A leucine in a loop is the most distinctive feature of this site: a greasy side chain with basic and polar neighbors. The target is a YcbK family protein from Bacteria, and the binder is a 64-residue minibinder. The complexes were modeled, and whether each replacement helped or hurt binding was likewise judged by computation, not by experiment.

Target sequence: MTNQTNWRWPDFSRVEMSCRHCEQAYHWPAFMDALQAARDQIGRPFHILSAHRCSLHNARVGGASRSQHLRLAVDIALRDHDPGALYMSLSEAGFTGFGFYTTFIHADMGPVRQWFGTRKARTLWQQD

Starting design: QPLSFAKILIIMAMILSPKEMKEAHESFKKNATEEQEDEVEMFTEFYELYKHASIESLKIAFLN

The leucine is the target's L49. In the starting model it met the binder's own L49 and S57, I60 and A61 on helix 4. Binder helix 3 ran past the target's Y101, T118, R119 and K120, presenting the acids E37, D38, E41, E45 and E48. The loop between the two helices, with K51 and H52, lay near the target's S50, R53 and H69. Each design below was compared with the best one so far, called the baseline.

### Trial 1: H52Y and I60L

Two replacements were made together. In the binder's loop, H52 hydrogen-bonded to the target's S50 and R53 and packed against R53 and H69. On helix 4, I60 lay against the target's L49.

Taken alone, the H52Y, I60L variant may well bind the target more tightly than the starting design, by prediction, and it became the baseline. Y52 kept its packing and added a hydrogen bond to S67; L60 now also reached H47 and R79. The broader aromatic ring may explain part of the gain, but the two changes were not separated.

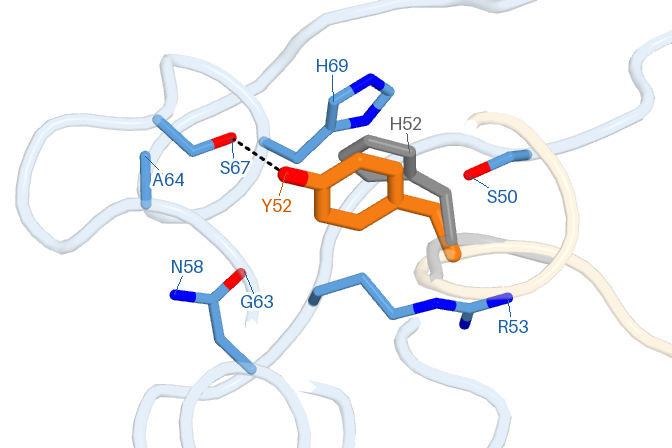
Close-up of H52Y, with the old side chain in gray, the new one in orange and target residues including S50, R53, S67 and H69 in blue. Only one of the repeated predictions is pictured each time, with dashes for its possible hydrogen bonds; the text counts only contacts that most of the models share.

### Trial 2: E34P and S57G

E34, in a binder loop, had no steady contact with the target. S57, on helix 4, hydrogen-bonded to the backbone of the target's L49 and packed against its side chain.

It was binding to the target that was assessed for the E34P, S57G variant, and it was predicted to bind less strongly than the baseline, which stayed in place. P34 still touched nothing, and G57 only grazed L49. Glycine has no side chain to replace serine's contacts, a likely contributor, though the proline could also have done harm.

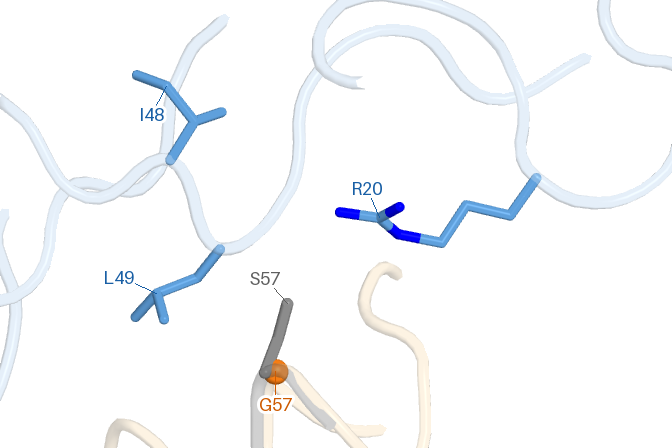
Close-up of S57G, with target residues R20, I48 and L49.

### Trial 3: E37N

E37, on helix 3, formed a salt bridge with the target's R119. Asparagine is polar but carries no charge.

The modeled complex suggested that E37N, versus the baseline, did not appreciably change binding to the target, and the baseline was kept. N37 made only a slight contact with R119. The lost salt bridge was probably worth little here, perhaps because other acids lie nearby.

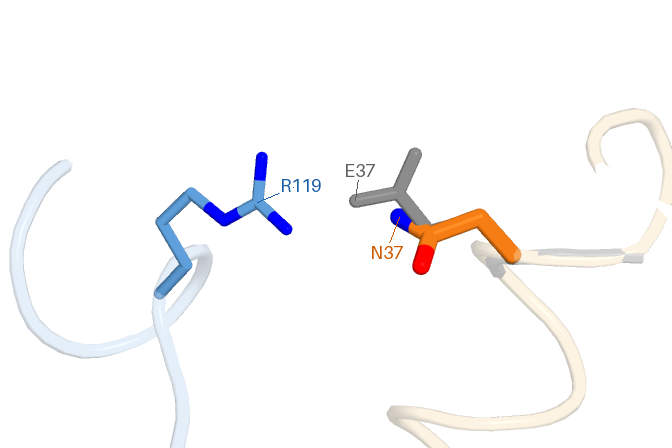
Close-up of E37N beside the target's R119.

### Trial 4: A61Q

A61, on helix 4, packed its small side chain against the target's L49. Glutamine is longer and polar.

Taken alone, the A61Q variant may well bind the target far less tightly than the baseline, according to the prediction, so it was not carried forward. Yet Q61 still packed on L49 and gained hydrogen bonds to T103. L60 lost its contact with H47, but the contacts as a whole do not explain so large a drop.

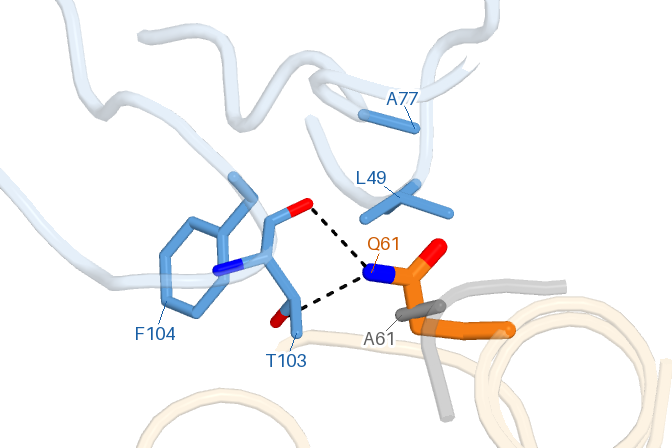
Close-up of A61Q, with target residues L49, A77, T103 and F104.

### Trial 5: E48W and L49H

These neighbors sit on helix 3. E48 packed against the target's Y101, while the binder's L49 packed against the target's L49, D75 and F104.

Binding to the target was assessed for the E48W, L49H variant, which was predicted to bind much less strongly than the baseline; the baseline stood. The model did not settle on a reliable placement, so no new contacts can be read from it. Swapping a greasy leucine for a polar histidine beside L49 and F104 may have hurt, but the tryptophan's share is unknown.

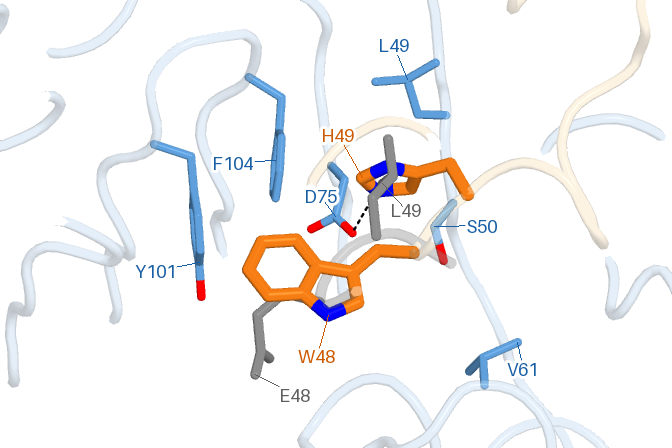
Close-up of L49H and E48W, with target residues including L49, D75, Y101 and F104.

### Trial 6: E41I

E41, on helix 3, packed on the target's T118 and K120 and hydrogen-bonded to the backbone of K120.

The modeled complex suggested that E41I, versus the baseline, loosened binding to the target, and the replacement was dropped. I41 still packed on T118 and K120, but the hydrogen bond was gone, as was the salt bridge between the binder's D38 and K120. An uncharged, greasy side chain is probably a poor match for this basic patch.

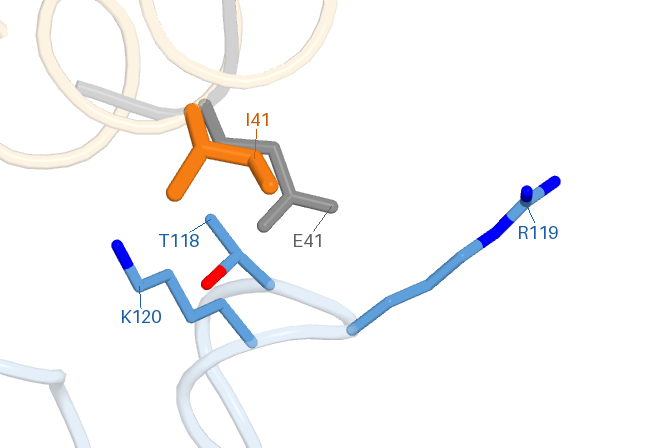
Close-up of E41I, with target residues T118, R119 and K120.

### Trial 7: E45Y and K51N

E45, on helix 3, packed against the target's Y101, T102 and T118 and hydrogen-bonded to both threonines. K51, in the loop, packed against V61.

Taken alone, the E45Y, K51N variant may well bind the target far less tightly than the baseline, in the model's estimate, and the baseline was retained. The complex had no dependable arrangement from which to read contacts. Tyrosine's bulk may not fit where glutamate bonded to the threonines, but this pair cannot settle which change did the damage.

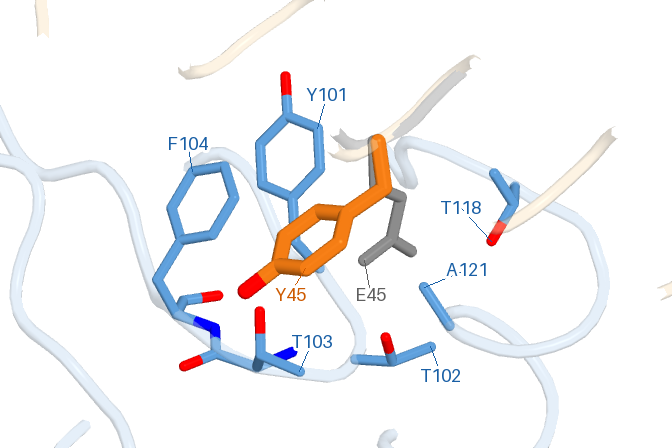
Close-up of E45Y, laid onto the earlier design's pose, with target residues including Y101, T102, T103 and T118.

### Trial 8: P18E

P18, on helix 2, packed against the target's V61. Glutamate brings a negative charge close to the target's R60.

Binding to the target was assessed for the P18E variant, and it was predicted to bind less strongly than the baseline, which was kept. E18 did form a salt bridge with R60 and still packed on V61, while Y52 lost its hydrogen bond to S67. These contacts do not clearly account for the result; a new salt bridge is no guarantee of a gain.

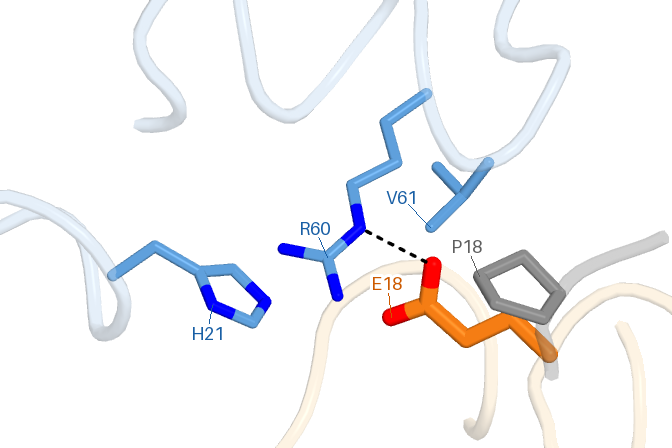
Close-up of P18E, with target residues H21, R60 and V61.

### Trial 9: E45Q and L49I

Both positions are on helix 3. E45 bonded to T102 and T118 and packed on Y101, and the binder's L49 packed against the target's L49, D75 and F104.

The modeled complex suggested that E45Q with L49I, versus the baseline, left binding to the target about the same, and neither was carried forward. Q45 kept its packing and bonded to T102 and T103. I49 still packed on D75 and F104 but no longer on the target's L49. Both replacements are close in size to the originals and keep the polar or greasy character, which may be why little changed.

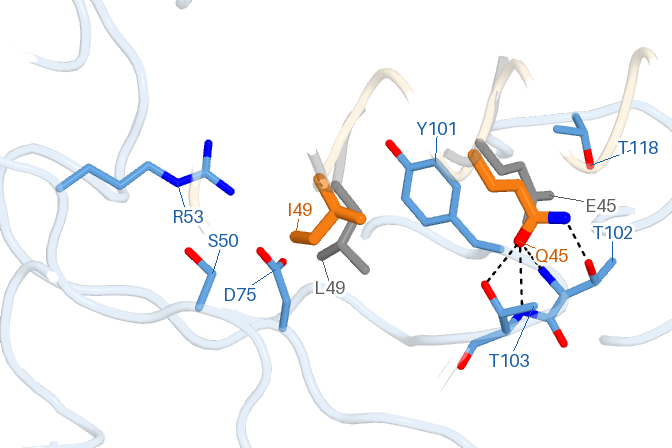
Close-up of E45Q and L49I, with target residues including D75, Y101, T102, T103 and T118.

### Trial 10: S54I and L60A

S54, in the loop, packed on the target's R20. L60, on helix 4, packed on H47, L49 and R79, and its backbone hydrogen-bonded to R79.

Taken alone, the S54I, L60A variant may well bind the target far less tightly than the baseline, if the prediction holds, and the baseline remained. The interface could not be placed with confidence. Alanine offers much less greasy surface than leucine, a plausible cost, but the change at S54 may have added to it.

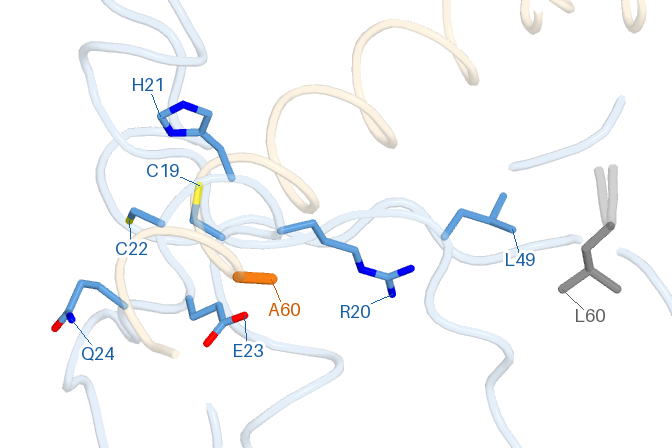
Close-up of L60A, laid onto the earlier design's pose, with target residues including R20, H21 and L49.

### Trial 11: S57T and L60G

On helix 4, S57 bonded to the backbone of the target's L49 and packed on it, while L60 covered H47, L49 and R79.

Binding to the target was assessed for the S57T, L60G variant, which was predicted to bind much less strongly than the baseline and was set aside. Again the contacts could not be read reliably. Glycine removes leucine's whole side chain, so lost greasy contact is a likely part of the cause; the effect of the threonine was not isolated.

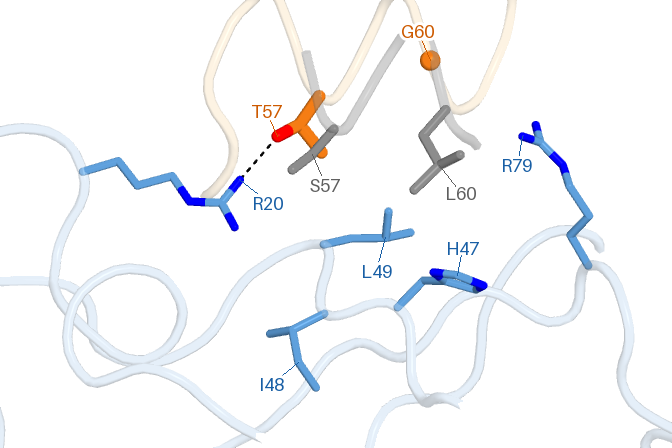
Close-up of S57T and L60G, with target residues R20, H47, I48, L49 and R79.

### Trial 12: K51N

K51, in the loop, packed against the target's V61. This time asparagine was introduced there by itself.

The modeled complex suggested that K51N, versus the baseline, tightened binding to the target, and the design became the new baseline. N51 kept its packing on V61, and its backbone hydrogen-bonded to H57. Beside it, Y52 now packed on H57 and bonded to N58. A shorter, uncharged side chain may suit this loop better than lysine. The result also makes E45Y the likelier culprit in trial 7.

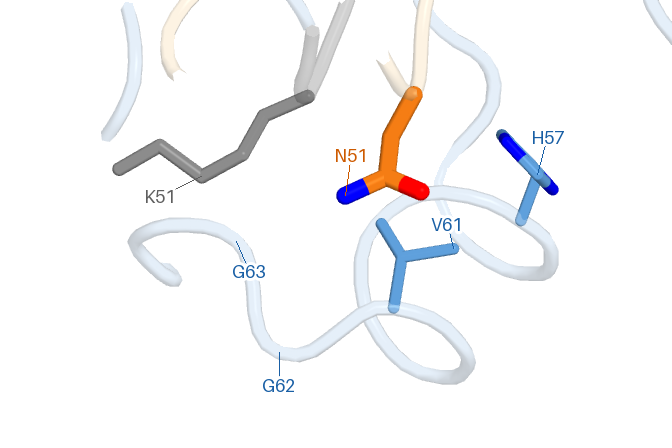
Close-up of K51N, with target residues H57, V61, G62 and G63.

### Trial 13: E34S

E34, in its loop, had no steady contact with the target. Serine is smaller and uncharged.

Taken alone, the E34S variant may well bind the target about as tightly as the baseline, as predicted, and the baseline was unchanged. S34 touched nothing either. Backbone hydrogen bonds from L60 and L63 to R79 disappeared without a clear penalty. A position away from the target would be expected to tolerate such a change.

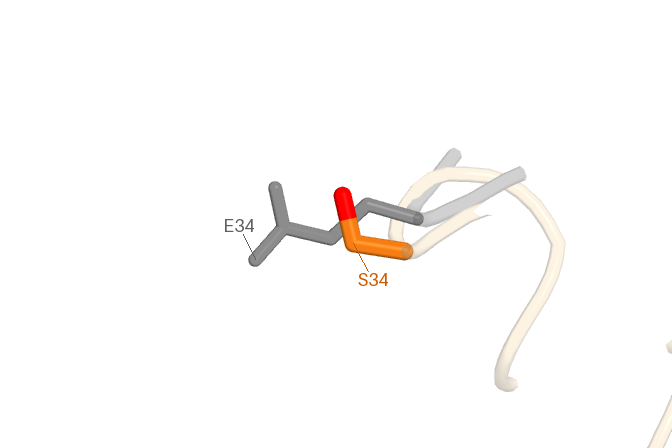
Close-up of E34S, where no target residue is close enough to be drawn.

### Trial 14: Y52H

This replacement put the original histidine back into the newer loop. Y52 packed on the target's R53, H57 and V61 and hydrogen-bonded to N58.

Binding to the target was assessed for the Y52H variant, and it was predicted to bind much less strongly than the baseline, which held. H52 bonded to S50, R53 and D75 and packed on R53 and H69, but lost H57, V61 and N58. Histidine's smaller ring probably cannot replace all of tyrosine's packing.

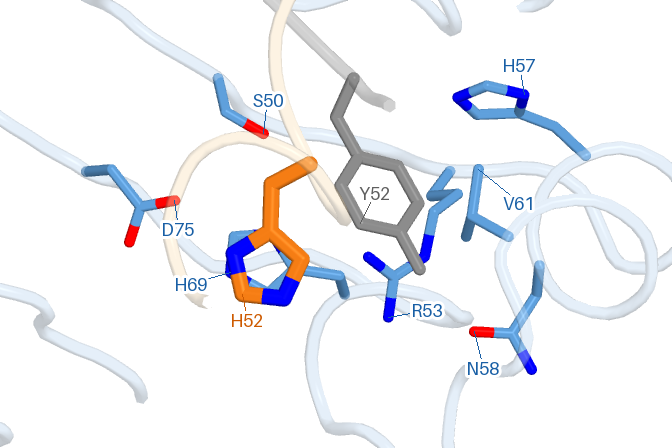
Close-up of Y52H, with target residues including R53, H57, N58, V61 and D75.

### Trial 15: A53E

A53, in the loop, came only lightly into contact with the target's R20 and L49. Glutamate is larger and negatively charged.

The modeled complex suggested that A53E, versus the baseline, greatly loosened binding to the target, and it was not adopted. No trustworthy set of contacts emerged. The added bulk and charge may be unwelcome near L49, even with the basic R20 close by.

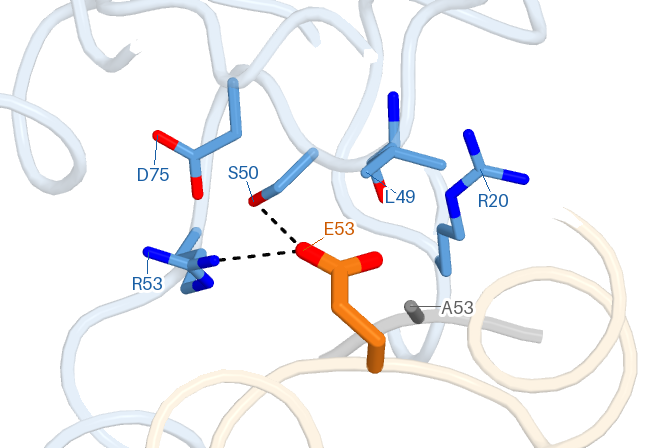
Close-up of A53E, with target residues R20, L49, S50, R53 and D75.

### Trial 16: A61Q and F62L

On helix 4, A61 packed on the target's L49 and F62 packed on T103.

Taken alone, the A61Q, F62L variant may well bind the target far less tightly than the baseline, the prediction indicated, and the baseline was kept. The modeled interface was too uncertain to interpret. A61Q had already been predicted to be very costly by itself, so it probably contributed; the effect of F62L remains unknown.

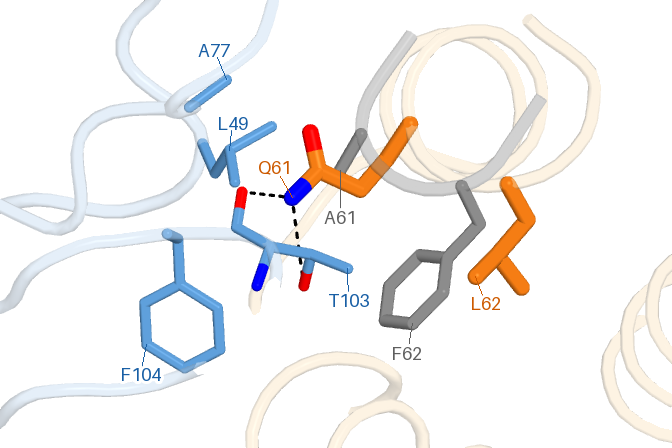
Close-up of A61Q and F62L, with target residues L49, A77, T103 and F104.

### Trial 17: E37H and K59Y

E37, on helix 3, formed a salt bridge with the target's R119. K59, on helix 4, came only marginally near R79.

Binding to the target was assessed for the E37H, K59Y variant, which was predicted to bind much less strongly than the baseline and went no further. Neither new side chain held a steady contact, and D38 lost its packing on K120. Since E37N had cost little, the missing salt bridge alone is an unlikely explanation. The contacts do not show which replacement mattered.

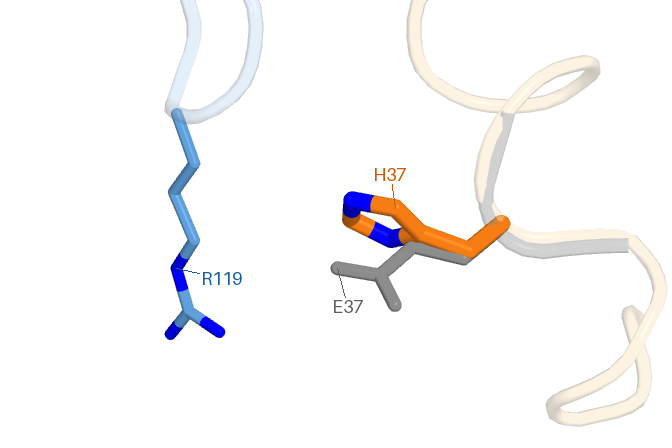
Close-up of E37H beside the target's R119.

### Trial 18: E34S and E39D

E34S returned, now joined by E39D on helix 3. Neither E34 nor E39 had a steady contact with the target.

The modeled complex suggested that E34S with E39D, versus the baseline, tightened binding to the target, and both were carried forward. S34 and D39 also touched nothing, so the contacts do not explain the gain. E34S alone had made little difference, which points to E39D or to the combination.

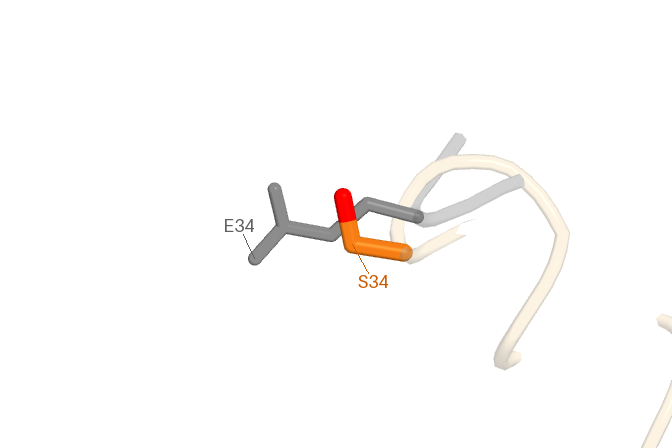
Close-up of E34S, with no target residue close enough to be drawn.

### Trial 19: E48V and I55V

E48, on helix 3, packed against the target's Y101. I55, on helix 4, had no steady contact.

Taken alone, the E48V, I55V variant may well bind the target far less tightly than the baseline, by the same kind of prediction, and the baseline stood. V48 still packed on Y101, but E41 lost its bond to the backbone of R119 and E45 its bonds to T103. Losing the negative charge at 48 may have mattered, though I55V cannot be excluded.

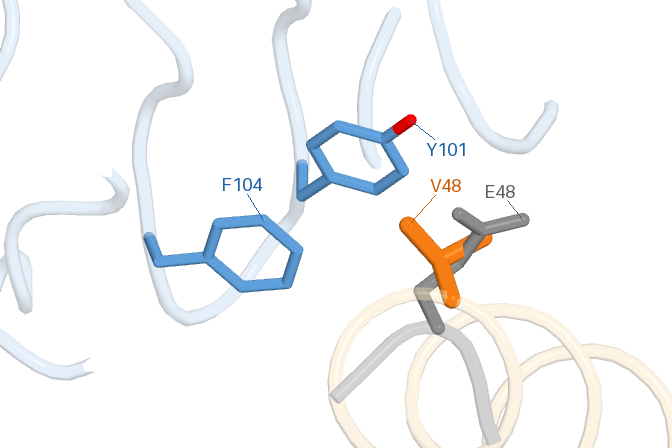
Close-up of E48V, with target residues Y101 and F104.

### The best design and what this target wants

The overall best was the design from trial 18, carrying E34S, E39D, K51N, H52Y and I60L. It was predicted to bind far better than the starting design.

Best design: QPLSFAKILIIMAMILSPKEMKEAHESFKKNATSEQEDDVEMFTEFYELYNYASIESLKLAFLN

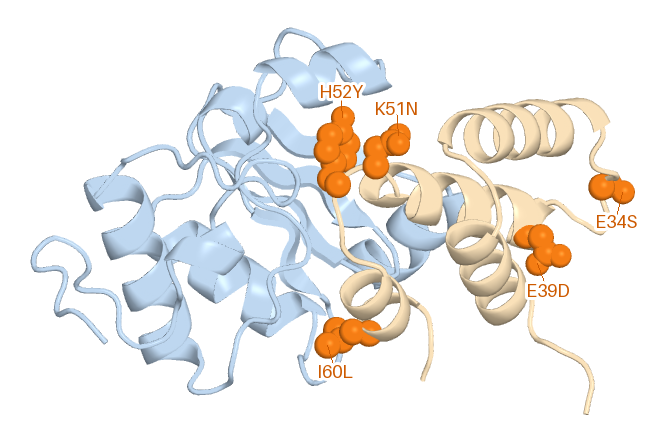
The whole final complex, with the target in pale blue, the binder in pale orange and the side chains that differ from the start as orange spheres.

The predictions favor a greasy contact with the target's L49 and its surroundings. Binder position 49 should stay leucine or a close relative, since isoleucine was tolerated alongside E45Q. Position 60 seems to want leucine; alanine and glycine both appeared in much weaker designs, though never alone. Position 61 should stay small, as glutamine was costly by itself. Position 57 is best left as serine, with the caution that its replacements were tested only in pairs.

Along helix 3, an acid at 41 suits the basic patch of R119 and K120. Position 45 wants a side chain that can hydrogen-bond to the threonines: glutamate served well, glutamine was tolerated in a pair, and tyrosine is best avoided. Glutamate at 48 is the safer choice, although both of its replacements came with a second change. The salt bridge from 37 appears dispensable, but histidine there is a risk.

In the loop, the predictions favor asparagine at 51 and tyrosine at 52, and disfavor a large charged residue at 53. Proline at 18 is better kept than exchanged for glutamate. Positions without contacts still deserve attention: serine at 34 was neutral alone, yet its pairing with aspartate at 39 was predicted to help for reasons the interface does not reveal.